# Reshaping a nanobody against a bacterial YCII-related protein

We begin with a nanobody of 123 residues that rests all three of its binding loops on our target, a bacterial YCII-related domain-containing protein.

Here is the nanobody: QVQLQESGGGLVQAGGSLRLSCTTSGLTKFLFSLSWFRQAPGEEREFVGAIILGVDDTDYADSVKGRFTISRDNAKNTFYLQMNSLKTEDTAVYYCAASKWFWGYTEKDYDYWGQGTQVTVSS

And here is the target: MPELEQFLYVLRPARVEMITEGPTDREQEVVGRHFQHLKHLAADGIVLMAGRTSDSGADTMGHVVFEAESATAARRLMESDPAIIDGVMTATFYPYRVAVTGGAFAGKEHG

The two are predicted to dock like this:
Amino acid sequence: MPELEQFLYVLRPARVEMITEGPTDREQEVVGRHFQHLKHLAADGIVLMAGRTSDSGADTMGHVVFEAESATAARRLMESDPAIIDGVMTATFYPYRVAVTGGAFAGKEHG
Amino acid sequence: QVQLQESGGGLVQAGGSLRLSCTTSGLTKFLFSLSWFRQAPGEEREFVGAIILGVDDTDYADSVKGRFTISRDNAKNTFYLQMNSLKTEDTAVYYCAASKWFWGYTEKDYDYWGQGTQVTVSS
């Protein structure tokens, strides 16, 4: 069986005013497609979790923890994110390793 | 702050139809999702359906799928729940809810709530 590696990308708004003053119609549409994309990848078992900070300040960030067969494949997957393709968010890519998981975390994703 | 106001509840015969409205006001540009929940006496609030703004993607509880439809009119800052083929088990107080950052199936996923409107379905 091929062993998958874990990766993280951290998303930030390309235009901070999307968060502090509100999205444009285009930004709202792109963020919606970004969410749908992550939901589909999570259903396929590729995305292990995704979330964002609940603040509305300039330091707002999102994150995607996912699996891929290599760093090259992982970067291609990150670059396919609608938020990145359409320039609504920027991303920083990291090799990653989940160190701890909580029991309550998993229940909602399988319901 | 976001304020939500439901209207359109009432008494209707089984098999009938009713349309609920939820008017939003305040800082509505930041909203990510809107939803409808309902609560029968002695029960917890249960998810009915939701819409993700921007793409207008909707999802519904299995018990109402095919019978209920969520729509919106941005010019009026109003969201609707069209309820068709109503059953007596649809009797509940219906709540509109909104979230700035999340979408989900439970009440903890939503930040703002209306006061509720009663729907009573008689046989």

Numbering runs sequentially along each chain, with no antibody scheme. In CDR1, K29 and F30 lie against the target's stretch from T20 to G22. Binder residues F32, I52 and W103, one from each loop, gather around F35 on a target helix, while binder V55 and D57 meet the same helix around Q36. From CDR3, W101 reaches target I19 and R52.

Every structure and every effect on binding here is computed, and none is measured. Each mutant is built on the running best, and mutations always refer to the nanobody.

## 1. K29R, F30L, I52M and K100R

Carrying K29R, F30L, I52M and K100R, the modelled complex appears more stable than the starting one. K29 simply rests on target G22, whereas R29 forms a salt bridge with target D25 and a hydrogen bond to the backbone of P23. L30 keeps only target E21. M52 adds target G32 to F35, and R100 bonds to the backbone of target I19, where lysine has no steady partner. We cannot divide the credit, and all four go forward.

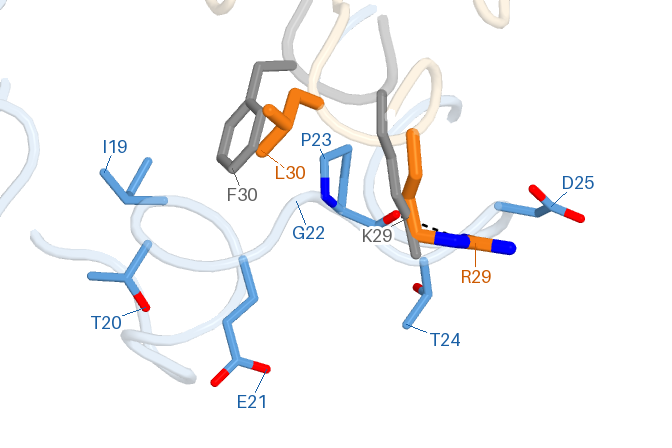
K29R and F30L beside target I19 to D25, with old side chains gray, new ones orange and target residues blue. In every panel, a dashed line is a polar contact in that particular model; the text goes by what most predictions agree on, which may be fewer bonds.

## 2. W101D

What W101D does to predicted binding is strengthen it greatly. Tryptophan leans on target R52; aspartate keeps that contact and adds a salt bridge. Binder M52 also picks up target V31. The likely lesson is that this arginine is better served by an opposite charge than by a large ring. We keep D101.

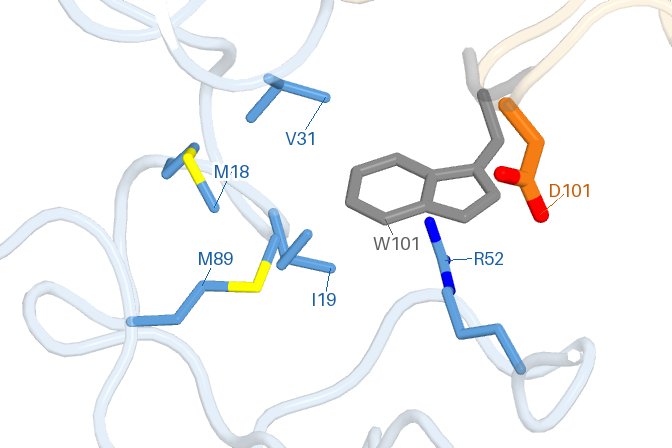
W101D with target M18, I19, V31, R52 and M89.

## 3. Y105L

The Y105L mutant's affinity is estimated to be lower than that of the running best. This CDR3 tyrosine lies against H110, near the end of the target chain, and leucine touches target K108 and E109 as well. So touching more residues need not help. Perhaps a flat ring suits the histidine better. Y105 stays.

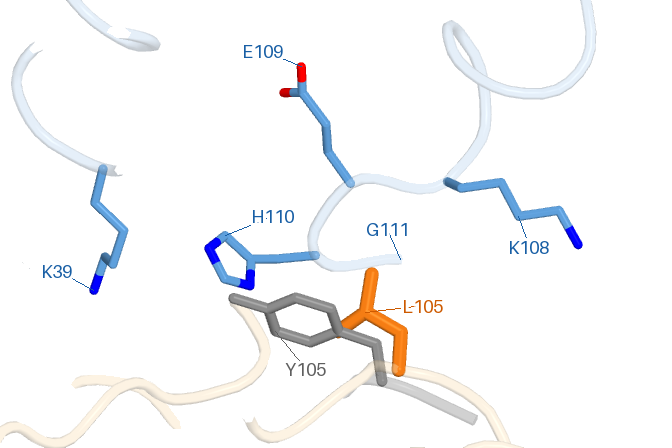
Y105L with target K39 and K108 to G111.

## 4. R29N

With R29N, the predicted complex looks less stable than the running best. Asparagine finds a hydrogen bond to the backbone of target E21, but gives up arginine's links to P23 and D25. A short, neutral side chain seems a poor trade near that acidic residue, and we retain R29.

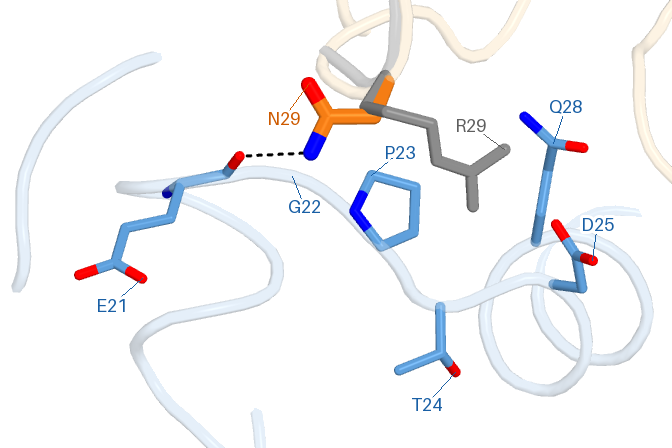
R29N with target E21 to D25 and Q28.

## 5. W103Y

What W103Y does, by the computation, is strengthen binding. Either ring at this CDR3 position sits against target F35, but tyrosine also forms a hydrogen bond to target K39, which tryptophan merely touches. The hydroxyl plausibly gives the lysine a polar partner while the aromatic contact survives. Y103 joins the running best.

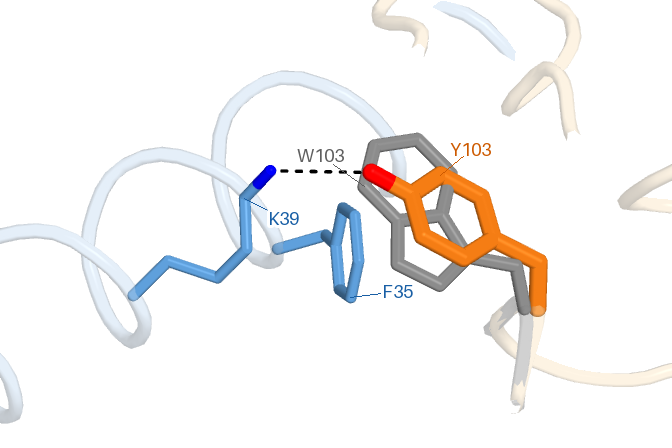
W103Y with target F35 and K39.

## 6. G54I

For G54I, estimated affinity falls far below that of the running best. This CDR2 glycine only grazes target E29 and Q28. Isoleucine presses against both, and its neighbours pay: binder M52 loses target V31 and G32, and binder L53 loses target Q28. The added bulk probably stops the loop from settling on the helix. We keep glycine.

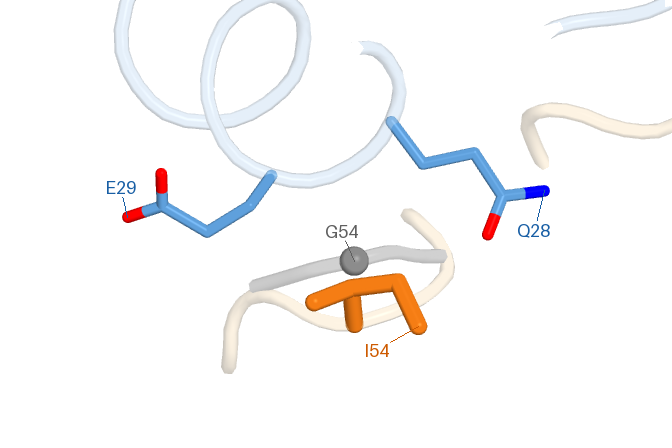
G54I with target Q28 and E29.

## 7. R29K, L30S, R100K and D101W

Carrying R29K, L30S, R100K and D101W, the modelled complex appears less stable than the running best. R29 by now only brushes the target, as does lysine. S30 loosens the contact with target E21, and K100 loses the backbone bond to target I19. W101 touches target V31, R52 and M89, but cannot form the salt bridge. That fits mutant 2, although any of these mutations may contribute. None is kept.

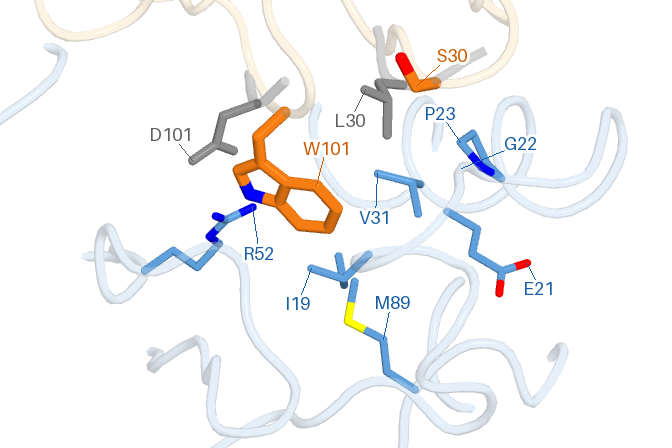
D101W and L30S with target I19, E21 to P23, V31, R52 and M89.

## 8. G54D

The predicted effect of G54D on binding is to weaken it sharply. Aspartate pushes against target Q28 and E29 and brings its negative charge close to target D25. Binder M52 again loses target V31 and G32, and new contacts from binder D56 and D57 do not compensate. Repulsion may matter, but since uncharged isoleucine also fares badly, lack of room is the simpler inference. G54 stays.

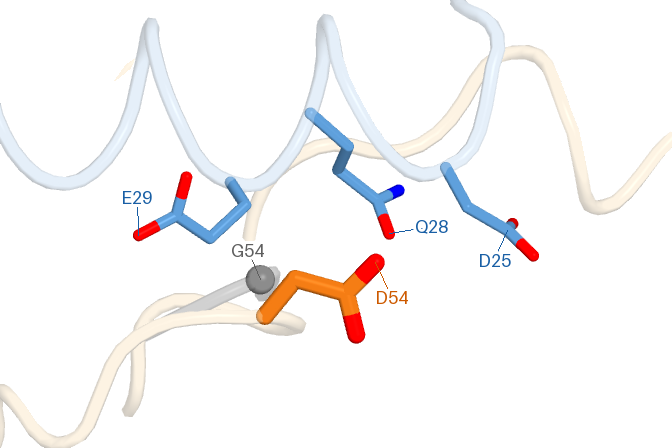
G54D with target D25, Q28 and E29.

## 9. L30F, M52I, D101W and Y105S

The mutant with L30F, M52I, D101W and Y105S has a much lower estimated affinity than the running best. F30 regains target T20 and G22, but I52 holds only target F35, W101 forfeits the salt bridge to target R52, and S105 lets go of target H110. The whole nanobody also shifts, making it hard to blame any one mutation. We set them aside.

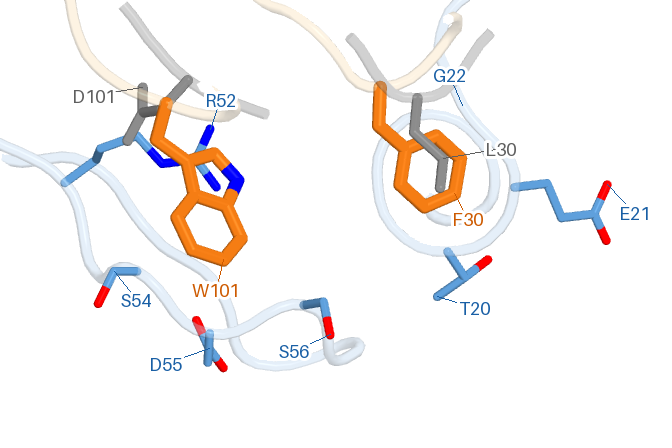
L30F and D101W with target T20 to G22, R52 and S54 to S56.

## 10. R29K, L30S, F32M and M52I

With R29K, L30S, F32M and M52I, the computed complex looks far less stable than the running best. K29 remains peripheral, and M32 reaches the same target residues as phenylalanine: P23, Q28 and V31. The visible losses lie elsewhere. S30 leaves target E21, I52 leaves target V31 and G32, and binder D57 loses its salt bridge to target K39. These losses may add up, and the running best stands.

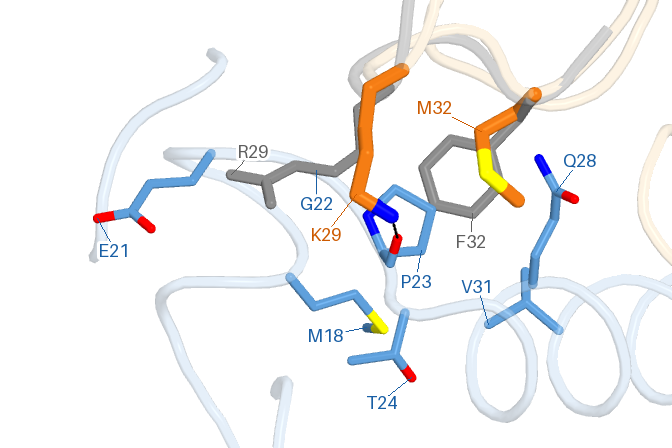
F32M and R29K with target M18, E21 to T24, Q28 and V31.

## 11. R29D, G54S, D101P and Y105W

What R29D, G54S, D101P and Y105W do together is greatly weaken predicted binding. This mutant cannot be placed reliably on the target, so we have no new contacts to read. Earlier mutants make the loss of G54 and D101 reasonable suspects, but no more than that. Nothing carries forward.

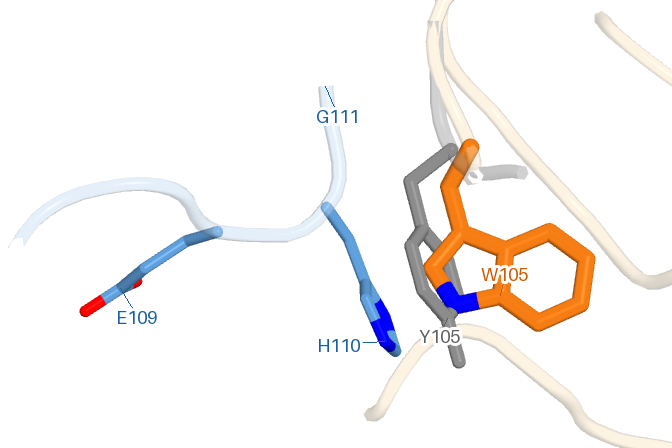
Y105W, with the mutant laid onto the running best's pose, beside target E109, H110 and G111.

## 12. R29Y

The R29Y mutant's affinity is estimated to be below that of the running best. Both side chains just skim target E21, G22 and P23, and the only loss is elsewhere, between binder V55 and target E29. The contacts do not really explain this result. We stay with arginine.

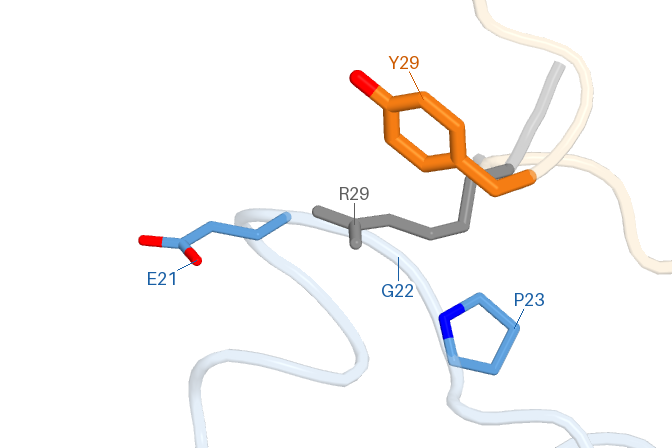
R29Y with target E21, G22 and P23.

## 13. M52F

Carrying M52F, the modelled complex appears much less stable than the running best. Both residues touch target V31, G32 and F35, so the contacts alone give no reason. Possibly the flexible, unbranched methionine follows the helix surface over that glycine in a way a rigid ring cannot. M52 stays.

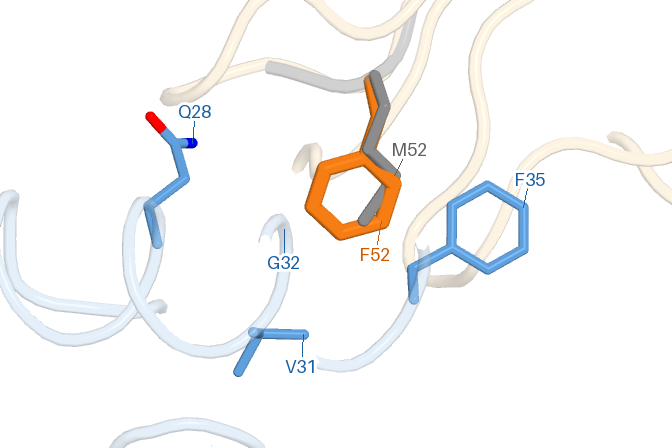
M52F with target Q28, V31, G32 and F35.

## 14. F32L, M52I, V55P and R100K

The expected effect of F32L, M52I, V55P and R100K is to weaken binding. L32 exchanges target P23 for F35, I52 loses target V31, P55 loses target E29 and R33, and K100 drops the bond to target I19. The nanobody shifts and finds hydrogen bonds to target K39 and H40, apparently without recovering the cost. We cannot separate the four effects, and we keep none of the mutations.

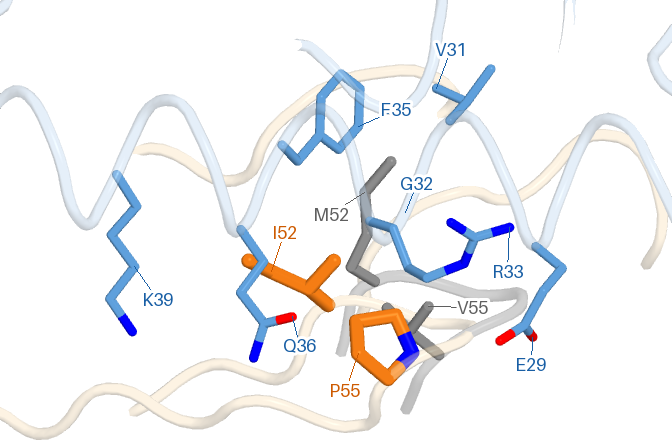
V55P and M52I with target E29, V31 to R33, F35, Q36 and K39.

## 15. F32L, D101N, Y103W and Y105V

With F32L, D101N, Y103W and Y105V, estimated affinity is far lower than that of the running best. L32 retains only target V31. N101 still touches target R52 but has no charge for a salt bridge, W103 loses the hydrogen bond to target K39, and V105 stays on target H110. Two polar links associated with earlier gains vanish together, which probably contributes. The running best is unchanged.

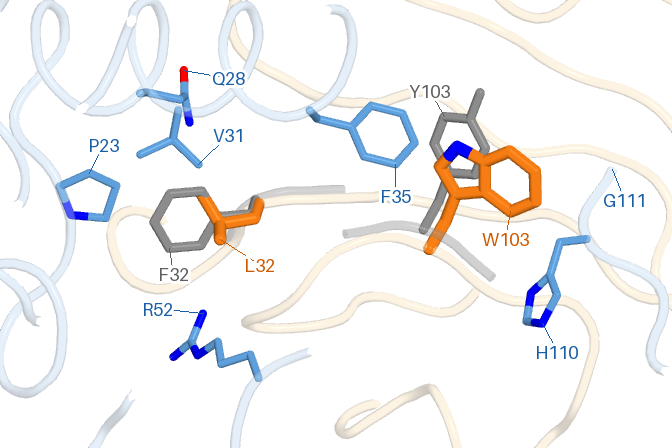
F32L and Y103W with target P23, Q28, V31, F35, R52, H110 and G111.

## 16. L53K

Carrying L53K, the predicted complex appears less stable than the running best. Leucine and lysine both lie against target Q28, so the contacts leave the difference unexplained. One possibility is that a charge is costly to tuck between CDR2 and the helix. We keep L53.

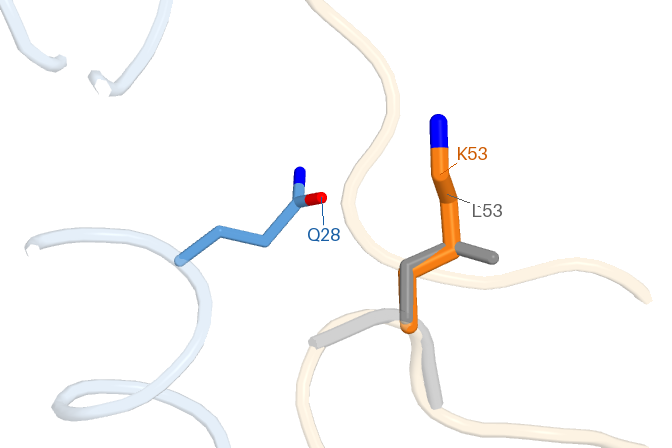
L53K with target Q28.

## What this target wants

The best design overall is mutant 5, which carries K29R, F30L, I52M, K100R, W101D and W103Y. It is predicted to bind far better than the start, with a confidently modelled interface.

Its sequence is: QVQLQESGGGLVQAGGSLRLSCTTSGLTRLLFSLSWFRQAPGEEREFVGAIMLGVDDTDYADSVKGRFTISRDNAKNTFYLQMNSLKTEDTAVYYCAASRDFYGYTEKDYDYWGQGTQVTVSS

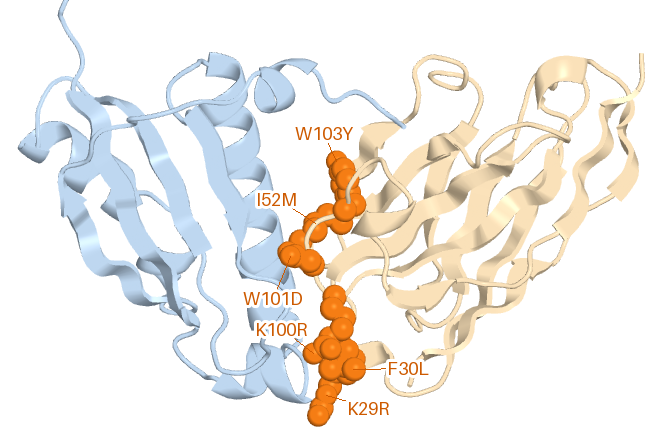
The whole final complex, with the target pale blue, the binder pale orange and side chains that differ from the start as orange spheres.

In CDR3, the predictions favor matched polar partners: an aspartate at 101 for target R52, and a tyrosine at 103 that lies on target F35 while bonding to K39. At 105, they prefer tyrosine to leucine against target H110. Single mutations support all three choices.

In CDR2, they favor a close fit to the target helix, with flexible methionine at 52, leucine at 53 and glycine at 54. Binder F32, V55, D57 and F102 complete that surface, while L30 meets target E21 and R100 bonds to target I19, though none of these is tested alone. Arginine at 29 does better than asparagine or tyrosine, despite its faint final contact.

The predictions argue against crowding binder position 54, placing phenylalanine at 52 or lysine at 53, and giving up the negative charge at 101. On this target, fit and matching chemistry appear to matter more than how many residues a side chain touches.